The chemical problem at this site is that a small, exposed hydrophobic patch sits among hydroxyls and charged side chains, so a binder has to cover nonpolar surface while accommodating its polar neighbours. The target is a MarR family DNA-binding transcriptional regulator from Cohaesibacter.

Target sequence: MTPNEEMRVVLQSIRTIARALDIHSRFLNKKSGLTLPQLIILRCVRDLGDPTGSAISKQVDLSPPTVLGILDKLAAKGLIERIRPANNRRVVISTLTDAGKALLEQAPSPLGDTFARHYFDLPDTERERIMTTLLHVAELTKDDGFEQKAKLVDTTKGHENLHA

Starting binder, a 76-residue minibinder: MTYTREQLLERFDEVFTLSELYFRENLGSSDEQAAKYISIGKSRLSELLKNSSIEELQKSIEGIWALMLAAAKADQ

This is the structural model for those sequences.
Amino acid sequence: MTPNEEMRVVLQSIRTIARALDIHSRFLNKKSGLTLPQLIILRCVRDLGDPTGSAISKQVDLSPPTVLGILDKLAAKGLIERIRPANNRRVVISTLTDAGKALLEQAPSPLGDTFARHYFDLPDTERERIMTTLLHVAELTKDDGFEQKAKLVDTTKGHENLHA
Amino acid sequence: MTYTREQLLERFDEVFTLSELYFRENLGSSDEQAAKYISIGKSRLSELLKNSSIEELQKSIEGIWALMLAAAKADQ
């Protein structure tokens, strides 16, 4: 396989995944009223247990301003509450409301229930290999001169703004 | 969301507080390094406050984050 043929296969594979994700995101929106980033963050609030915005930002790999914007939208929808704990440290945590809990119980999985089922039916070693490979591919995208793009364009195009 | 000027300044304060924690916890920055990156963002905000509309200030939030992050990555 030549380098050009290899890159074509890689590109087509990524495009297939992106298409599937786009289709599922529209399905999620129709079923739940949430964008995919909103659903991911709502699940993160459940999974981390009353997290700070910083804990969410680390877990979902989104900028602090993007996370704050998404948390605002979830709060406006009545799905979370934003609370300052009694210790008064300017820390704001997010906690699920009853509506947020109910929505998550009915929501499809972020990548689709069929994908999740097929993935978790794989042997442990195969799942680890897939996960490790995807992490490595994602890391490679961080070397595309992202900081220079941010310097040349307005702020929204220099960071992933997943439509808060 | 439409902000008053006061609400927008509160949002910037939230962004700076959360960004400082991000630098320390996610990037491993020292207290001194994180303070440096935040001061860069605050300096940019001070410049924008002189002659920007509320809408322009609101649109600048991500750019101010990007400026601070660029400084942090340069130290990495």

All structures and outcomes here come from computation, with nothing measured. The starting design, our initial lead, lays helices 1 and 3 against the target's Ser54, Pro64, Pro65 and Leu68. Mutations always refer to the binder, and each candidate is built on and compared with the current lead.

Here is the call for Lys59Ile/Glu62Arg/Ile64Phe: predicted binding is sharply down. Binder Glu62 hydrogen-bonds to the side chain and backbone of target Thr66, whereas arginine only rests against target Pro65, and the binder shifts. Losing that acceptor may matter, though positions 59 and 64, off the interface, could also contribute.

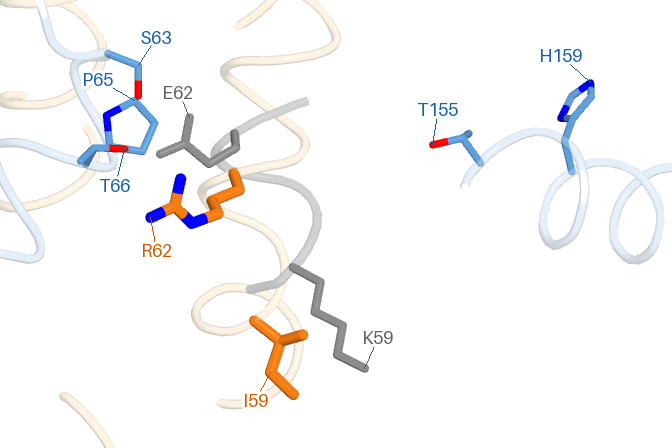
Glu62Arg and Lys59Ile near target Pro65 and Thr66, with old side chains gray, new ones orange and target residues blue. Dashes in these pictures mark polar contacts in a single prediction; the discussion ignores those that don't recur across predictions.

Put simply, Glu14Lys/Glu25Leu/Asn26Phe is predicted to make this binder stick far less tightly. No reliable binding arrangement emerges. In the lead, Glu14 forms a salt bridge with target Arg82, so charge reversal is a plausible but untested culprit.

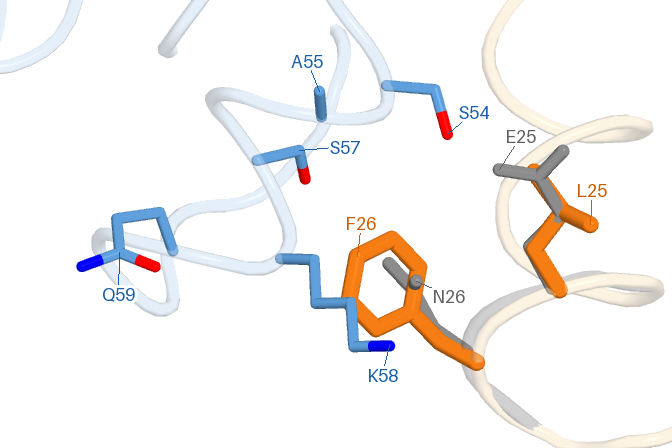
Asn26Phe and Glu25Leu, overlaid on the lead's pose, near target Ser54 and Lys58.

For Arg11Phe/Ile61Phe/Trp65Phe, the affinity forecast is a steep decline from the current lead. Phe11 keeps arginine's contact with target Leu68 but cannot form its salt bridge to target Asp72. The helix 3 phenylalanines touch the same residues as their predecessors, although the pose moves, so the contacts don't single out a cause.

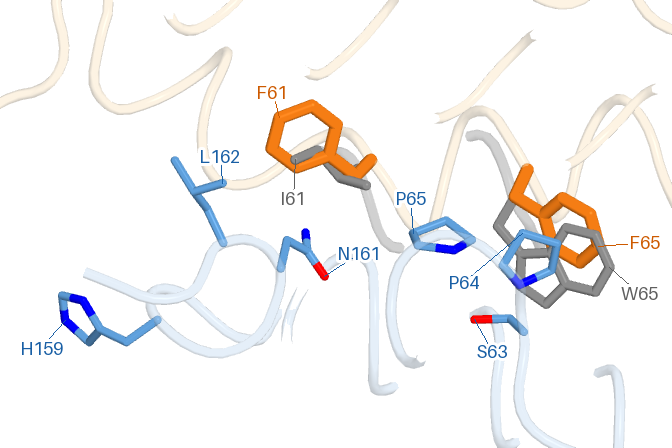
Trp65Phe and Ile61Phe beside target Ser63, Pro64 and Pro65.

All told, the Arg11His/Leu18Phe/Glu25Ile variant is expected to bind much more weakly. His11 trades the salt bridge with target Asp72 for a hydrogen bond, while Phe18 extends leucine's reach to target Ser57 and Val67. Touching more residues need not mean fitting better.

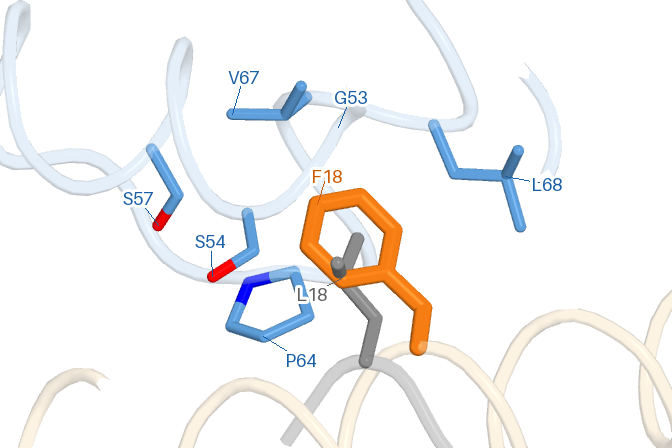
Leu18Phe among target Gly53, Ser54, Ser57, Pro64, Val67 and Leu68.

Tyr22Thr/Glu62Lys/Lys73Leu is worth a look, because it greatly impairs modelled binding. Thr22 only grazes target Pro64, where the tyrosine packed, and Lys62 loses the hydrogen bonds to target Thr66. The binder shifts, and Leu73's new contact with target Lys149 apparently cannot compensate.

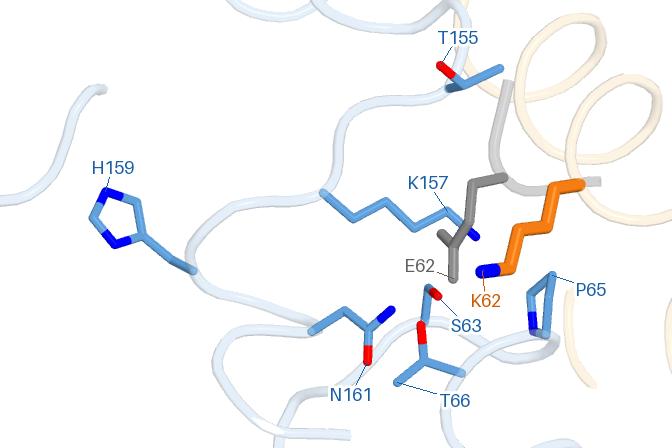
Glu62Lys near target Ser63, Pro65 and Thr66.

The call for Arg11Phe/Thr17Ile/Leu18Asp is that predicted binding is up. In a shifted pose, Phe11 lies across target Leu68, Gly69 and Asp72; glycine leaves room for a flat ring. Ile17 gives up the hydrogen bond to target Arg90, and Asp18 retains only target Gly53 and Leu68. Phe11 also appeared in a losing candidate, so context seems to matter. All three mutations carry forward.

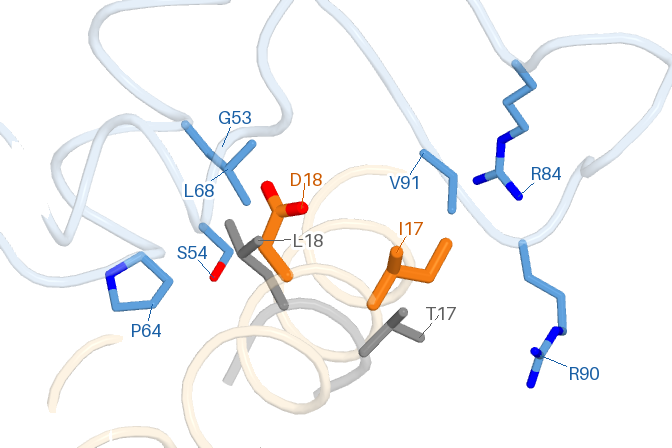
Leu18Asp and Thr17Ile with target Gly53, Leu68, Arg90 and Val91.

In short, Asp18Trp/Asn26Thr/Leu69His should make the modelled binder hold on far less tightly. Trp18 reaches target Val67 and Leu71, but the binder moves, pulling its Leu21 off target Thr52 and its Tyr22 off target Ser57. As with phenylalanine, a large ring at 18 may be too bulky.

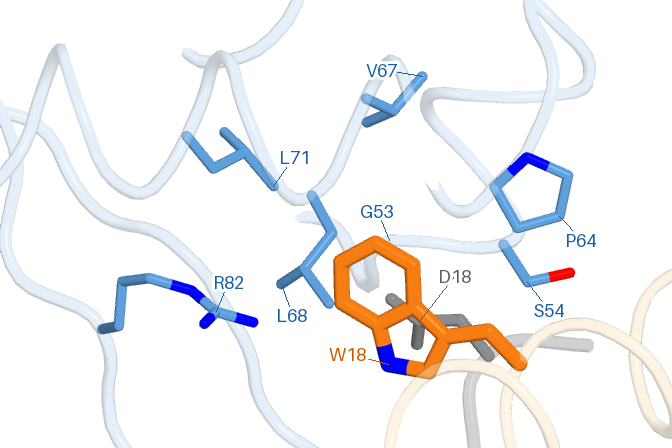
Asp18Trp near target Gly53, Val67, Leu68 and Leu71.

For Ile17Val/Asn26Tyr/Ala66Glu, the affinity forecast is an improvement over the current lead. Val17 settles against target Arg90 and Val91, which isoleucine only brushed. Tyr26 adds target Ala55 to asparagine's contact with target Lys58, and Glu66 forms a new salt bridge with target Lys151. The pose adjusts, and any of these gains could be responsible. This becomes the lead.

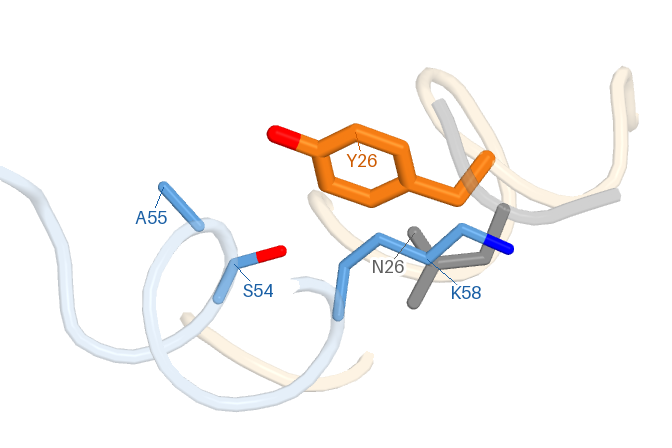
Asn26Tyr beside target Ser54, Ala55 and Lys58.

Overall, the Phe11Leu/Tyr22Ile/Glu62Asp variant is predicted to bind much more weakly. The binder relocates, with the new side chains meeting target Leu28, Pro37 and Arg26, respectively. Removing two aromatics probably loosens the original site, where Phe11 covered target Pro65, Leu68 and Gly69, and Tyr22 lay along target Ser57 and Lys58.

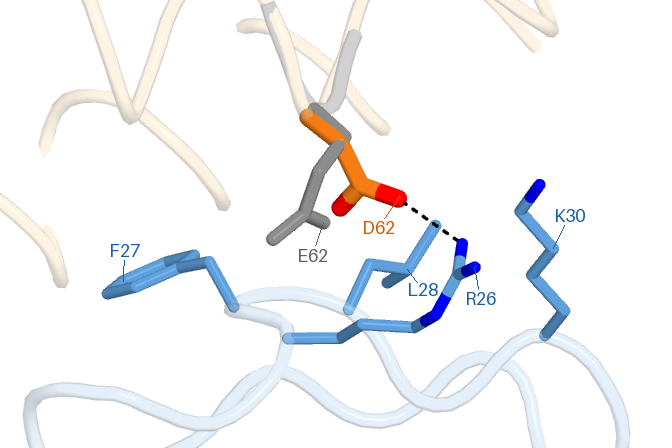
Glu62Asp near target Arg26, with the old binder overlaid on the new pose.

Phe11Trp/Asp18Thr/Tyr22Arg deserves a look, because it severely impairs computed binding. The complex has no dependable pose, so the new contacts are unknown. Arginine would bring positive charge to where Tyr22 meets target Lys58, and tryptophan may outgrow Phe11's spot, but both ideas are conjecture.

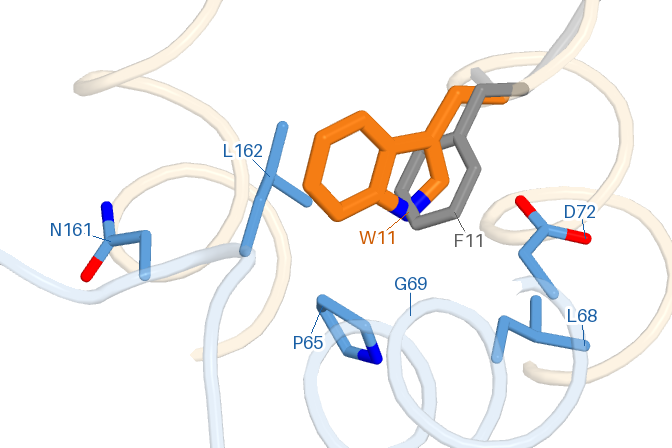
Phe11Trp, overlaid on the lead's pose, near target Pro65, Leu68 and Gly69.

Here is the call for Phe11Arg/Val17Ile/Leu21Gln: predicted binding is down. Arg11 restores the salt bridge to target Asp72 but leaves target Pro65 and Gly69, and Ile17 loses target Val91. Gln21 adds a hydrogen bond to target Thr52. The polar gains seem not to repay the lost packing.

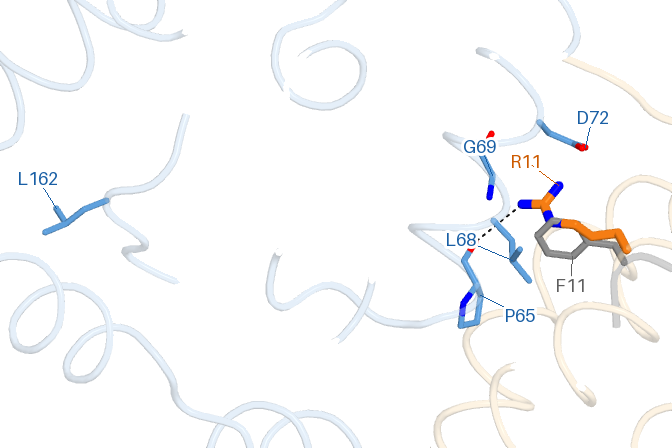
Phe11Arg with target Pro65, Leu68, Gly69 and Asp72.

Put simply, Arg24Gln/Glu62Tyr/Trp65Phe is expected to make this binder stick less tightly. Gln24 removes a like-charge pairing with target Arg90, but Tyr62 replaces the lead's hydrogen bond to target Ser63 with packing on target Pro65 and Thr66. Phe65 keeps tryptophan's partners, yet the binder shifts and its helix 1 aromatics each lose some contact.

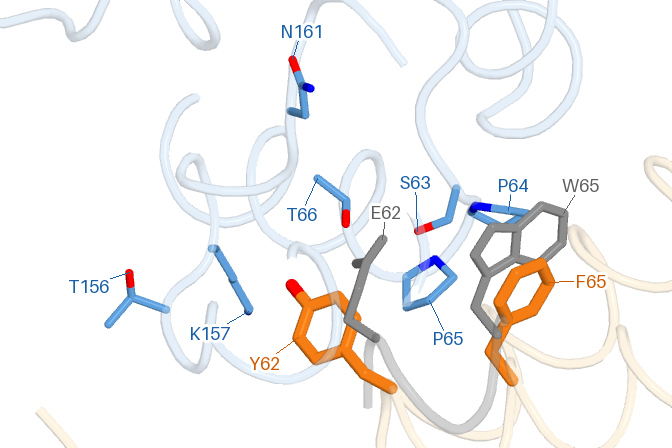
Glu62Tyr and Trp65Phe around target Ser63, Pro64, Pro65 and Thr66.

For Val17Ser/Tyr22Asn/Ile61Val, the affinity forecast is a large drop from the current lead. No convincing pose results. Each mutation shrinks a packing side chain, which plausibly weakens the hold on target Val91, Lys58 and Pro65 at once.

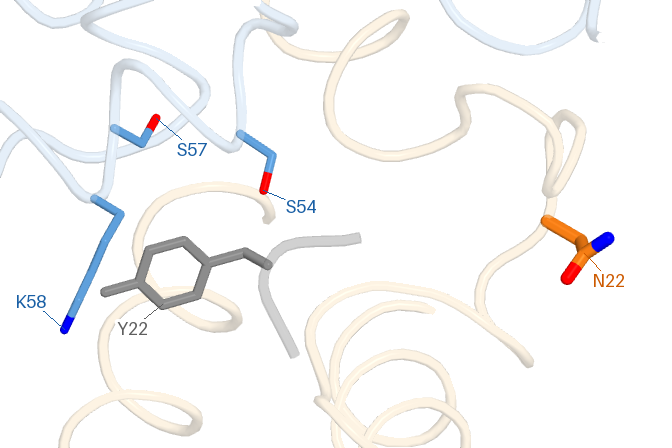
Tyr22Asn, overlaid on the lead's pose, by target Ser54, Ser57 and Lys58.

All told, the Glu14Ile/Glu62Asp/Trp65Tyr variant is predicted to bind about the same. Ile14 still touches target Leu68 and Val92 without the salt bridge to target Arg82, Asp62 loses the hydrogen bond to target Ser63, and Tyr65 keeps tryptophan's partners. A new salt bridge from binder Glu10 to target Arg84 may offset the losses. The lead stays.

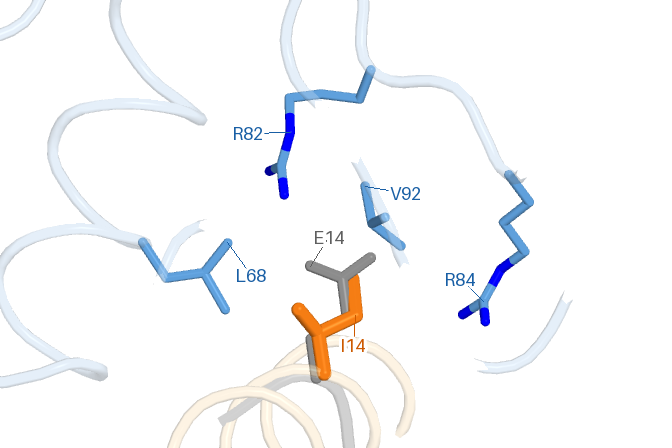
Glu14Ile among target Leu68, Arg82, Arg84 and Val92.

Lys59Asp/Ser60Gln/Glu62Gln is worth a look, because it hardly moves predicted binding. Positions 59 and 60 make no lasting target contact before or after. Gln62 preserves the hydrogen bond to target Ser63 and touches target Lys151, suggesting that this position needs no negative charge. The lead is unchanged.

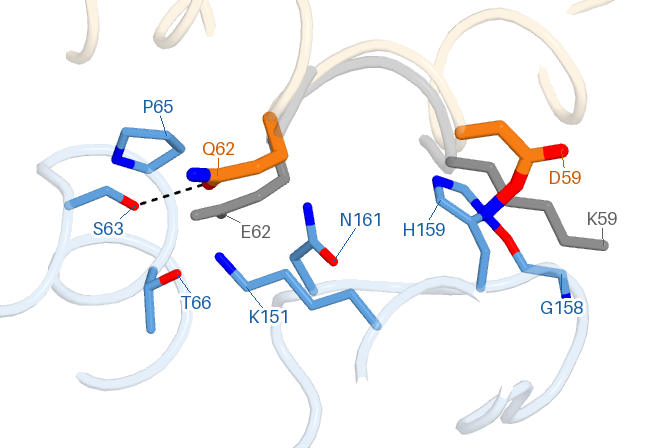
Glu62Gln and Lys59Asp near target Ser63, Thr66 and Lys151.

The call for Phe11Tyr/Asp18Leu/Glu66His is that predicted binding is far down. Tyr11 hydrogen-bonds to the backbone of target Pro65 and Gly69, where phenylalanine packed. Leu18 lacks aspartate's contact with target Ser54, and His66 loses the salt bridge to target Lys151. The binder shifts, and the blame cannot be apportioned.

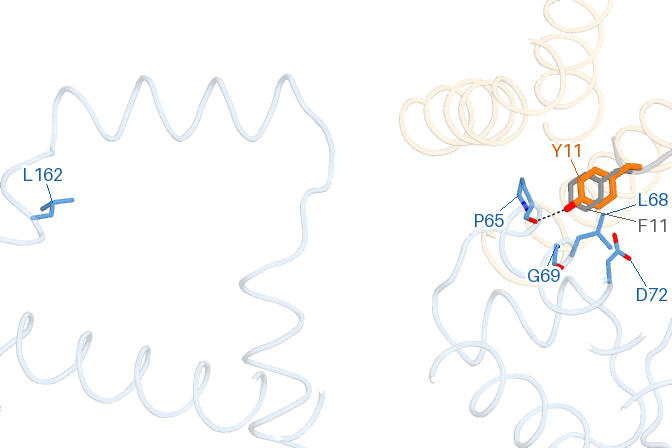
Phe11Tyr against target Pro65, Leu68 and Gly69.

In short, Glu14Phe/Val17Ser/Glu20Asn loosens this binder's predicted grip. Phe14 still packs against target Leu68 and Val92, but the salt bridges from position 14 to target Arg82 and from 20 to target Arg90 disappear. Ser17 scarcely reaches target Arg90. Since losing the first bridge was tolerated earlier, the losses around that loop arginine look more suspect.

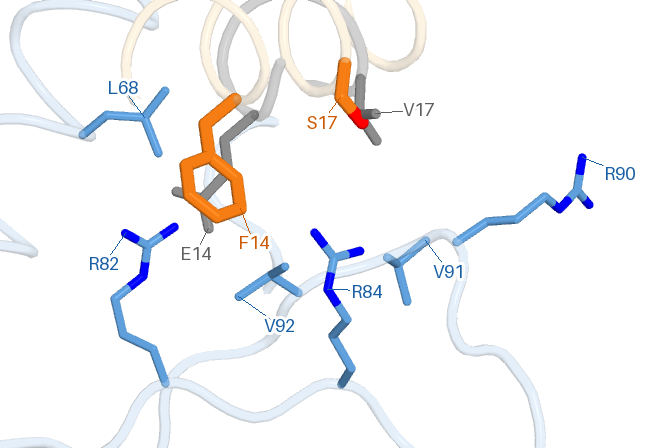
Glu14Phe and Val17Ser near target Leu68, Arg82, Arg90 and Val92.

The best design overall is Arg11Phe/Thr17Val/Leu18Asp/Asn26Tyr/Ala66Glu relative to the start, with a confidently modelled interface and far better predicted binding.

Final sequence: MTYTREQLLEFFDEVFVDSELYFREYLGSSDEQAAKYISIGKSRLSELLKNSSIEELQKSIEGIWELMLAAAKADQ

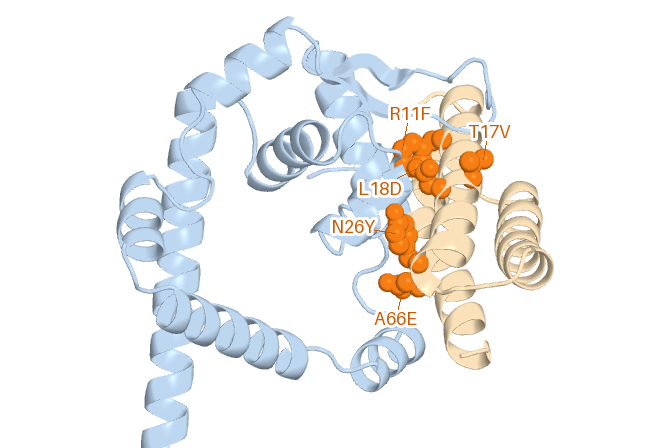
The final complex, with the target pale blue, the binder pale orange and side chains that differ from the start as orange spheres.

So what does this target want? Mutations always came in groups, so individual preferences are inferences. The predictions favor covering the target's Pro65 and Leu68 patch with binder Phe11, Val15 and Ile61, plus an aromatic at 65, where tryptophan or tyrosine can serve. They favor tyrosines at binder 22 and 26 along target Lys58, valine at 17 against target Arg90 and Val91, and a compact aspartate at 18 by target Gly53 and Ser54.

Around that core, the favored design pairs binder Glu20 with target Arg90 and binder Glu66 with target Lys151. Glutamate or glutamine at binder 62 reaches target Ser63, while binder Glu14's salt bridge appears negotiable. The predictions argue against large rings at binder 18, positive charge at 62, replacing Tyr22, and trading away the lead's packing for extra polar contacts.